Scientist: A phenylalanine on a helix marks this site on the bacterial very short patch repair endonuclease. The binder is a nanobody, and numbering runs sequentially along each chain.

The target is MDIYSSDKRKDIMSKISGKEIKPEIVVRKFLFSQGFRYRKNVKYLPGKPDIVLKKHKVIIFVNGCFWHGHNCKAGKLPSTRKEFWENKIGNTGKRDFKNQAELAGLGWKVIVIWQCELKNKELKSERLQKLVEEIRS

The starting nanobody is EVQLVESGGGLVQAGESLRLSCAASGSSLSIATAGWYRQPPGKQREGVAAIASNGYIIYAESVKGRFAISKANAKNTVYLQMNSLRPEDTAVYYCKVWHRGRSYWGQGTQVTVSS

Predicted starting complex, target first:
């Protein structure tokens, strides 16, 4: 028997999905400030990309380091239930690769921004300036 | 119709390098996306690297900085340079080409990295 209400399940899934994570908003606000036009959360494209710059043929994913298996401190797996976490994060990595390869095959430039790159003011500034260069290159 | 032939696999020691080649026929790599996948012993096949027709490159996080994908359109061949090899890189490596909504796979080449 499911003991969670529909609204509680949505709330739990929202927190797990990361769709309301602050890093996505940071990137979108920056892009707007630089004069870029974009669409967000485009579900008909592989991977349902966070940000799509149609004019530049650019797709931007803003990824949480833990859930997407980034090779950084924040992406380190728990020592308990190691096989479970390796499988779960590994499956996400396989899906990420598949989606990014499909988008590349459709002619998109795919840019990934990691949560750890937006951690503090200095890192954020550096990463976002690099992002402008990546979009225009 | 489309055929992919991998070569360059073998047995090496940890820390050494190998270069894999995938020669394509029946499809032009100048208009296709090509990539490398691998299947470690007892595990599911996983993506390693891909290079799009426009030159954009994608790597799995586990190989960034160690592996390099490239292609030579004149030879219709895609390459995987594998540096700083580790025992966990042991797998059968497969070439894959995406073209006009279809995927084509090679037969695979064994890479074994001993400690």
């Amino acid at each position: 028997m499911d003991i969670y209400s529909s609204d509680k399940r949505k709330d739990i899934m929202s927190k797990i999905s990361g769709k309301e994570i602050k890093p996505e908003i940071v990137v979108r606000k920056f892009l707007f400030s630089q004069g870029f036009r974009y669409r967000k959360n485009v579900k008909y494209l592989p991977g349902k990309p966070d940000i799509v710059l149609k004019k530049h043929k650019v797709i931007i994913f803003v990824n949480g380091c833990f859930w997407h298996g980034h090779n950084c401190k924040a992406g380190k797996l728990p020592s308990t239930r190691k096989e479970f976490w390796e499988n779960k994060i590994g499956n996400t990595g396989k899906r990420d690769f598949k989606n990014q390869a499909e988008l590349a095959g459709l002619g998109w430039k795919v840019i990934v921004i990691w949560q750890c790159e937006l951690k503090n003011k200095e890192l954020k500034s550096e990463r976002l300036q690099k992002l402008v260069e990546e979009i225009r290159s | 119709e489309v055929q992919l032939v991998e070569s360059g696999g073998g047995l090496v020691q940890a820390g050494e390098s190998l270069r894999l080649s995938c020669a394509a026929s029946g499809s032009s790599l100048s208009i296709a996306t090509a990539g490398w996948y691998r299947q470690p012993p007892g595990k599911q096949r996983e993506g390693v690297a891909a290079i799009a027709s426009n030159g954009y490159i994608i790597y799995a996080e586990s190989v960034k900085g160690r592996f390099a994908i490239s292609k030579a359109n004149a030879k219709n061949t895609v390459y995987l340079q594998m540096n700083s090899l580790r025992p966990e890189d042991t797998a059968v490596y497969y070439c894959k080409v995406w073209h006009r909504g279809r995927s084509y796979w090679g037969q695979g080449t064994q890479v074994t990295v001993s400690s």

How do they meet?

Colleague: That phenylalanine, target F97, lies against binder Y37 and I58. In CDR2, I58 also touches target Q100, A52 rests on target A104, and Y56 covers target K109 and V110, hydrogen bonding to the V110 backbone. Framework residues reach target K94 and W114. All structures and binding effects here are computed, not measured.

Scientist: With that design as the reference, would I regret ordering A52R+Y56W?

Colleague: Not really; predicted binding is about unchanged. R52 keeps target A104 and extends to G107 and W108, hydrogen bonding to the G107 backbone. W56 adds target I111 and E134, while binder T33 engages target A104 and G105. The extra contacts bring no clear benefit, so the reference stays.

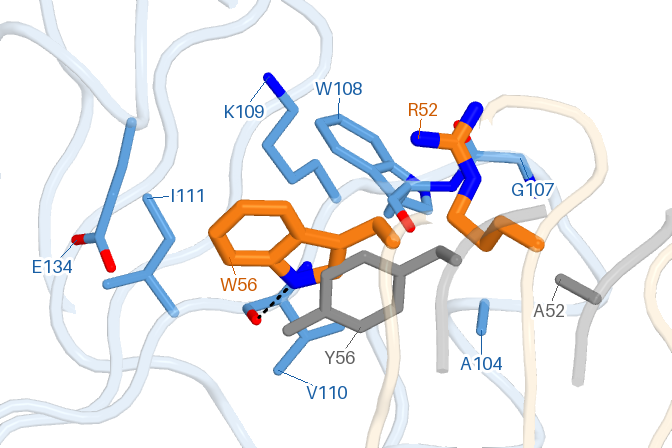
A52R+Y56W near target A104, G107 and V110, with old side chains gray, new ones orange and target residues blue. Each close-up shows one of several predicted models, with close polar atoms joined by dashes; the description keeps to bonds found in a majority of the models.

Scientist: Will A52F let the binder engage the target more strongly?

Colleague: No, far less strongly, by prediction. Alanine fits against target A104, but with phenylalanine there is no reliable bound arrangement. A rigid ring may be too bulky so near the helix.

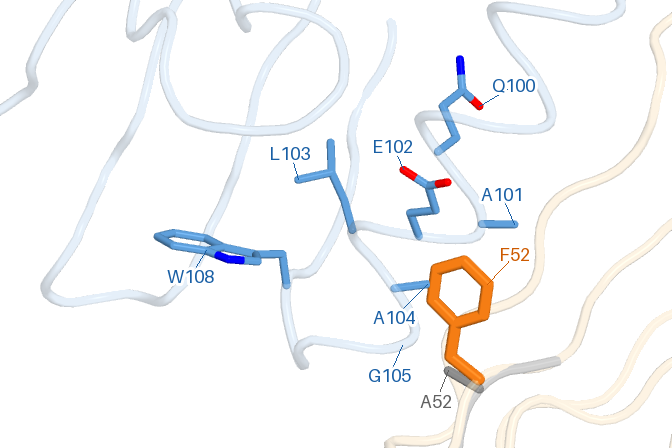
A52F laid onto the earlier design's pose, near target A101, A104 and G105.

Scientist: Does R100G in the binder's CDR3 improve binding, or is it a liability?

Colleague: It improves predicted binding, and this candidate becomes the reference. Neither arginine nor glycine makes a lasting contact with the target, so contacts don't explain the gain.

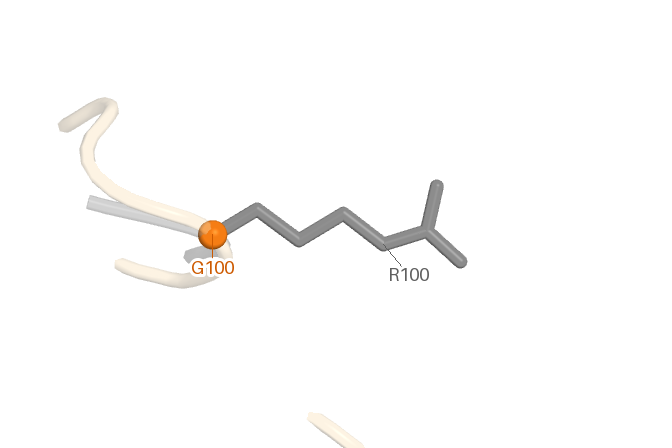
Binder mutation R100G, with no target residue close enough to be drawn.

Scientist: What is the expected binding outcome of Y56G?

Colleague: Probably unchanged binding, so it isn't kept. Glycine gives up the packing against target K109 and V110 and the backbone hydrogen bond. That suggests tyrosine contributes little overall, despite looking well placed.

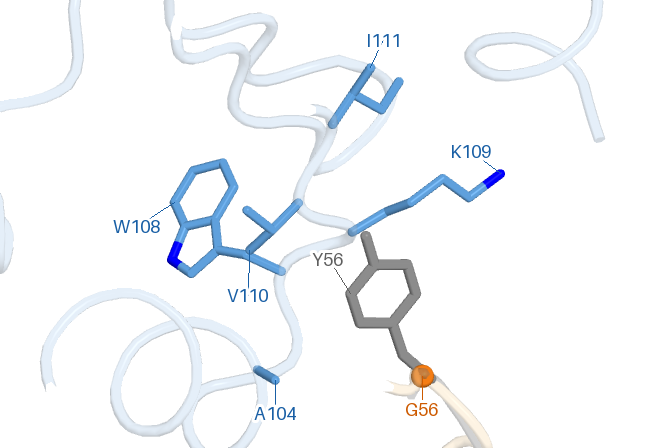
Y56G beside target K109, V110 and I111.

Scientist: Explain what T33L+A52I does to binding.

Colleague: It greatly impairs modelled binding. In the reference, T33 of CDR1 grazes target G105 and A52 meets target A104; the candidate has no dependable placement. Larger branched side chains may crowd the end of the helix, though either mutation could be responsible.

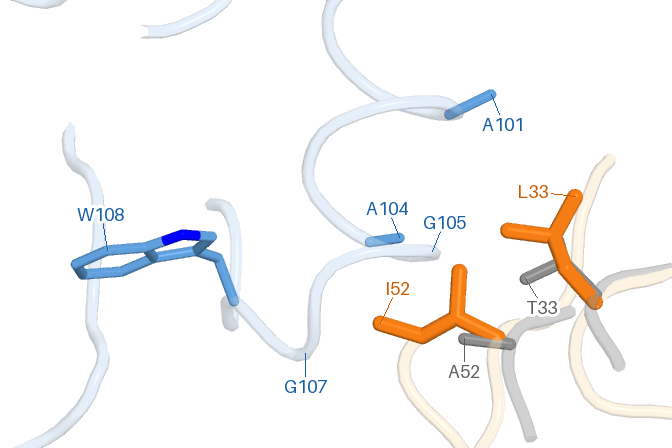
T33L+A52I laid onto the earlier design's pose, near target A104, G105 and G107.

Scientist: Is A50Y+I58Q something I'd regret ordering?

Colleague: Not especially; computed binding is about the same. In CDR2, A50 only brushes target F97 and A101, whereas Y50 lies against both, plus Q100 and A104. Q58 trades isoleucine's packing for a hydrogen bond to target Q100. Binder T33 and W98 gain contacts, while A52 loses target A104. Gains and losses may cancel, and the reference stands.

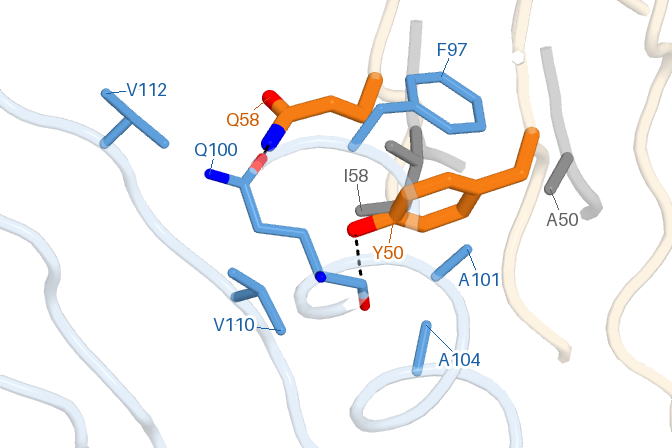
A50Y+I58Q beside target F97, Q100, A101 and A104.

Scientist: Will I58W make the binder hold the target more strongly?

Colleague: No, the predicted hold is much weaker. Isoleucine nestles against target F97 and Q100, while the tryptophan candidate finds no convincing way to dock. The indole probably exceeds the space along the helix.

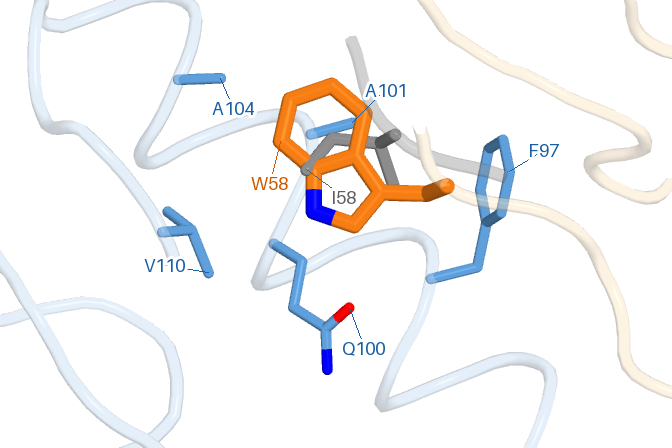
I58W near target F97, Q100 and A101.

Scientist: Is T33E+I58M an improvement or a liability?

Colleague: It's a serious liability in the prediction. No trustworthy complex emerges to show what replaces T33's light touch on target G105 or I58's packing against target F97 and Q100. Burying glutamate's charge could be costly, as could methionine's flexibility, but this pair can't separate them.

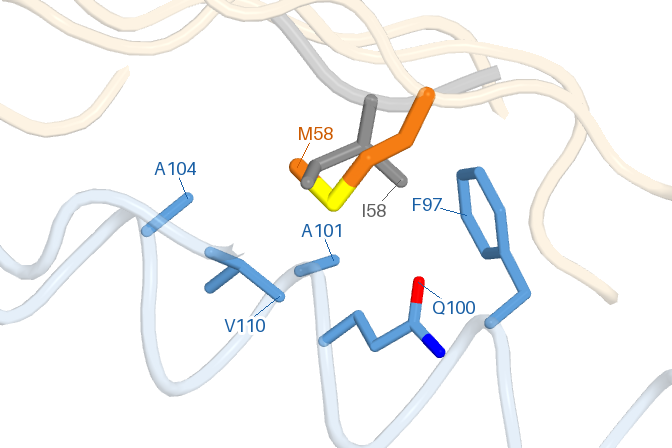
I58M near target F97, Q100 and A101.

Scientist: What outcome should I expect from A34M+A52L?

Colleague: Probably greatly diminished binding. A34, in CDR1, has no stable target contact, A52 sits on target A104, and with both enlarged the binding position becomes uncertain. Methionine might disturb the nanobody's own packing, or leucine might crowd the target helix.

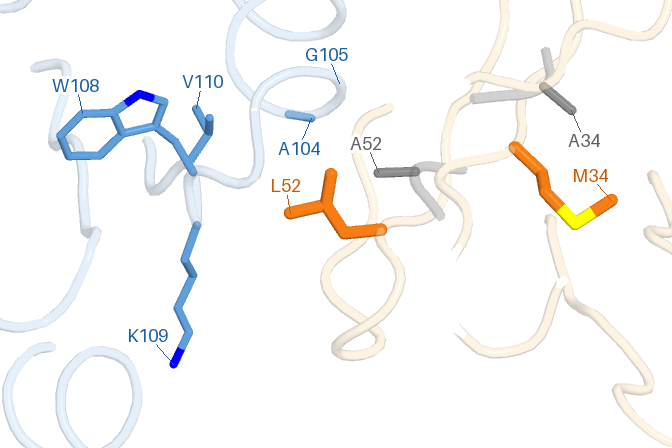
A34M+A52L with target A104, G105 and W108.

Scientist: Tell me what Y56F+I58L does to binding.

Colleague: It leaves predicted binding about unchanged. F56, lacking the hydroxyl, loses the hydrogen bond and touches target A104 and V110 rather than K109 and V110. L58 keeps target F97 and Q100 and adds A101. Among other shifts, binder E46 forms a salt bridge with target K94. These conservative mutations seem tolerated together, but aren't carried forward.

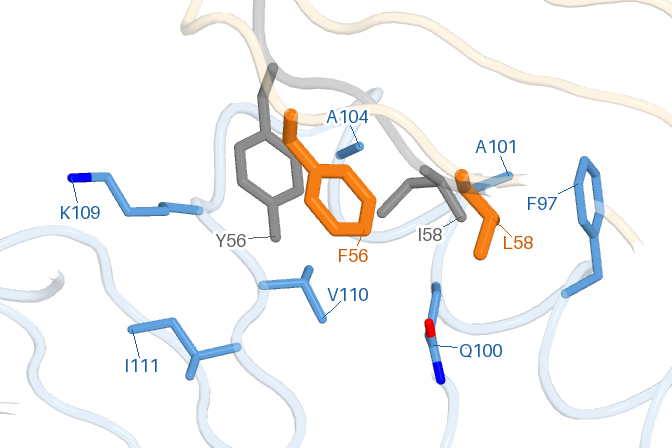
Y56F+I58L beside target F97, Q100, A104 and V110.

Scientist: Binding-wise, would I regret ordering Y56W without a partner mutation?

Colleague: No, it greatly improves predicted binding and joins R100G in the reference. Tryptophan keeps target K109, V110 and the backbone hydrogen bond, and adds A104. Its broad ring plausibly covers the strand better while still offering a hydrogen bond donor. A52R may have masked this benefit earlier, although that candidate also lacked R100G.

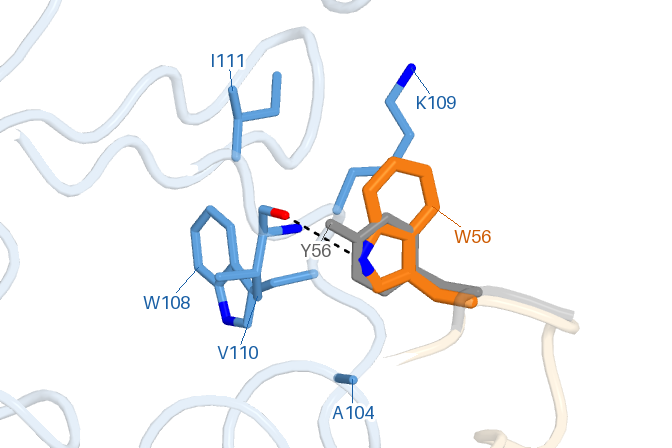
Y56W beside target A104, K109 and V110.

Scientist: Will A32S let the binder engage more strongly?

Colleague: No, it is expected to engage far less strongly. A32, in CDR1, has no persistent target contact, and serine only skims target G105. Binder T33 and E46 gain polar interactions, but A52 and I58 lose target A104, and W56 loses target K109. A small polar change may shift the binder enough to loosen CDR2's packing.

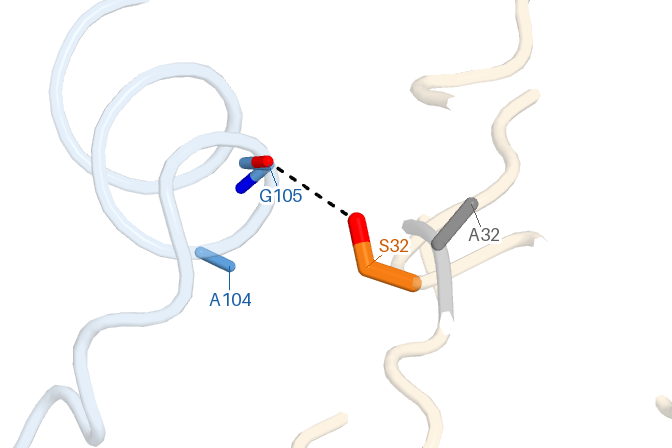
A32S near target A104 and G105, with the old binder laid onto the new pose.

Scientist: Does W56V+Y59S improve binding, or is it a liability?

Colleague: It's a major predicted liability. V56 hardly reaches target K109 and V110, and its side chain cannot supply the hydrogen bond. Position 59, also in CDR2, just grazes target F97 either way, and binder E61 loses target H70. Losing the indole is a likely cause, though Y59S may contribute.

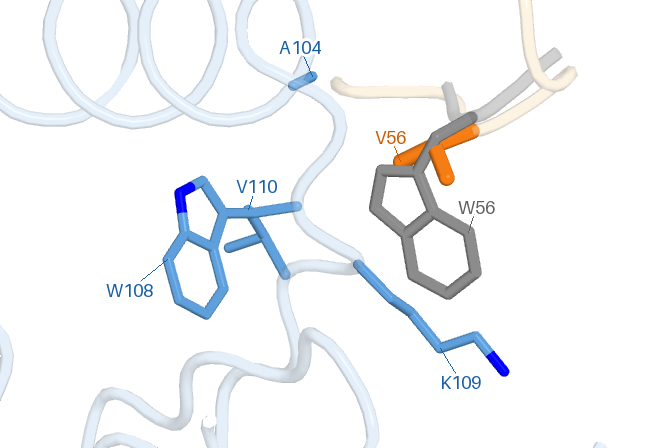
W56V beside target A104, K109 and V110.

Scientist: What is the expected outcome of I31T+A52M?

Colleague: Probably improved binding, and both mutations enter the reference. Position 31, in CDR1, has no steady hold on the target before or after. M52 reaches beyond target A104 to G107, W108 and K109. Binder T33 gains packing and a hydrogen bond to the backbone of target A104, a residue I58 no longer touches. Flexible, unbranched methionine may follow the target's loop well, but its effect isn't isolated from I31T.

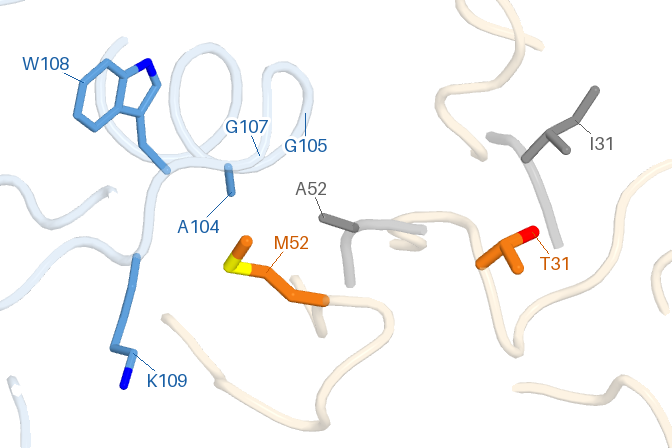
I31T+A52M with target A104, G107, W108 and K109.

Scientist: Explain what W56F+Y59H does to binding.

Colleague: It sharply impairs computed binding. In this reference, W56 spans target K109, V110, I111 and E134. F56 retains only target K109 and V110, without the hydrogen bond. H59, like tyrosine, scarcely meets target F97, while binder I58 loses target A101 and E61 loses target W114. This again points toward the indole, with the same doubt about position 59.

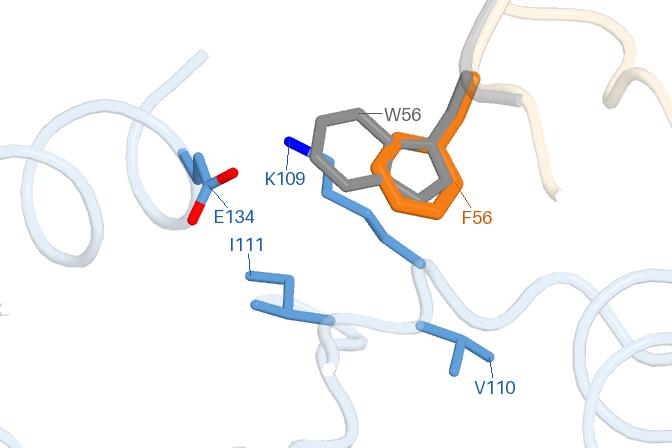
W56F beside target K109, V110, I111 and E134.

Scientist: Which design comes out best overall?

Colleague: The one carrying I31T+A52M+Y56W+R100G. It is predicted to bind far better than the start, with a confidently modelled interface.

Its sequence is EVQLVESGGGLVQAGESLRLSCAASGSSLSTATAGWYRQPPGKQREGVAAIMSNGWIIYAESVKGRFAISKANAKNTVYLQMNSLRPEDTAVYYCKVWHGGRSYWGQGTQVTVSS

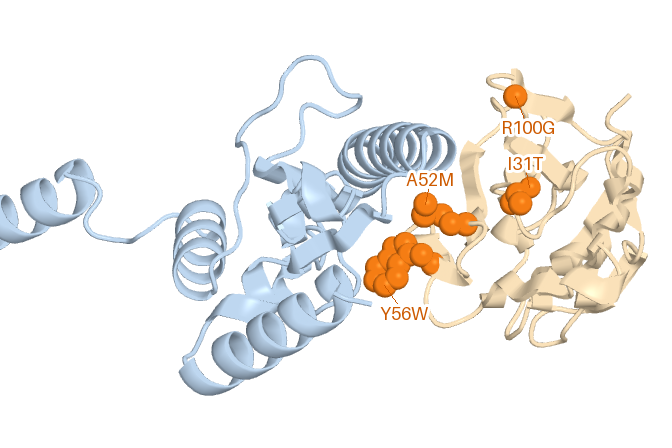
The whole final complex, with the target pale blue, the binder pale orange and side chains that differ from the start as orange spheres.

Scientist: So what does this target want from a binder?

Colleague: The predictions most clearly favor tryptophan at binder position 56, covering the target strand from K109 to I111 and hydrogen bonding to its backbone. At 58, they favor a medium aliphatic side chain against target F97, Q100 and A101: isoleucine serves, though leucine and even glutamine are tolerated in pairs. At 52, methionine alongside T31 is favored. Unbranched reach may suit that spot, but both tolerated long side chains come with W56 present.

Around these, binder T33 holds the backbone of target A104, Y37 meets target F97, E46 pairs with target K94, E61 touches target W114, and W98 covers target A101 and G105. Glycine is favored over arginine at binder position 100, without evident contact.

The predictions argue against phenylalanine at 52, tryptophan at 58 and serine at 32. On the weaker evidence of paired mutations, they also discourage isoleucine or leucine at 52, methionine at 58, larger residues at 33 or 34, and replacing W56 or Y59.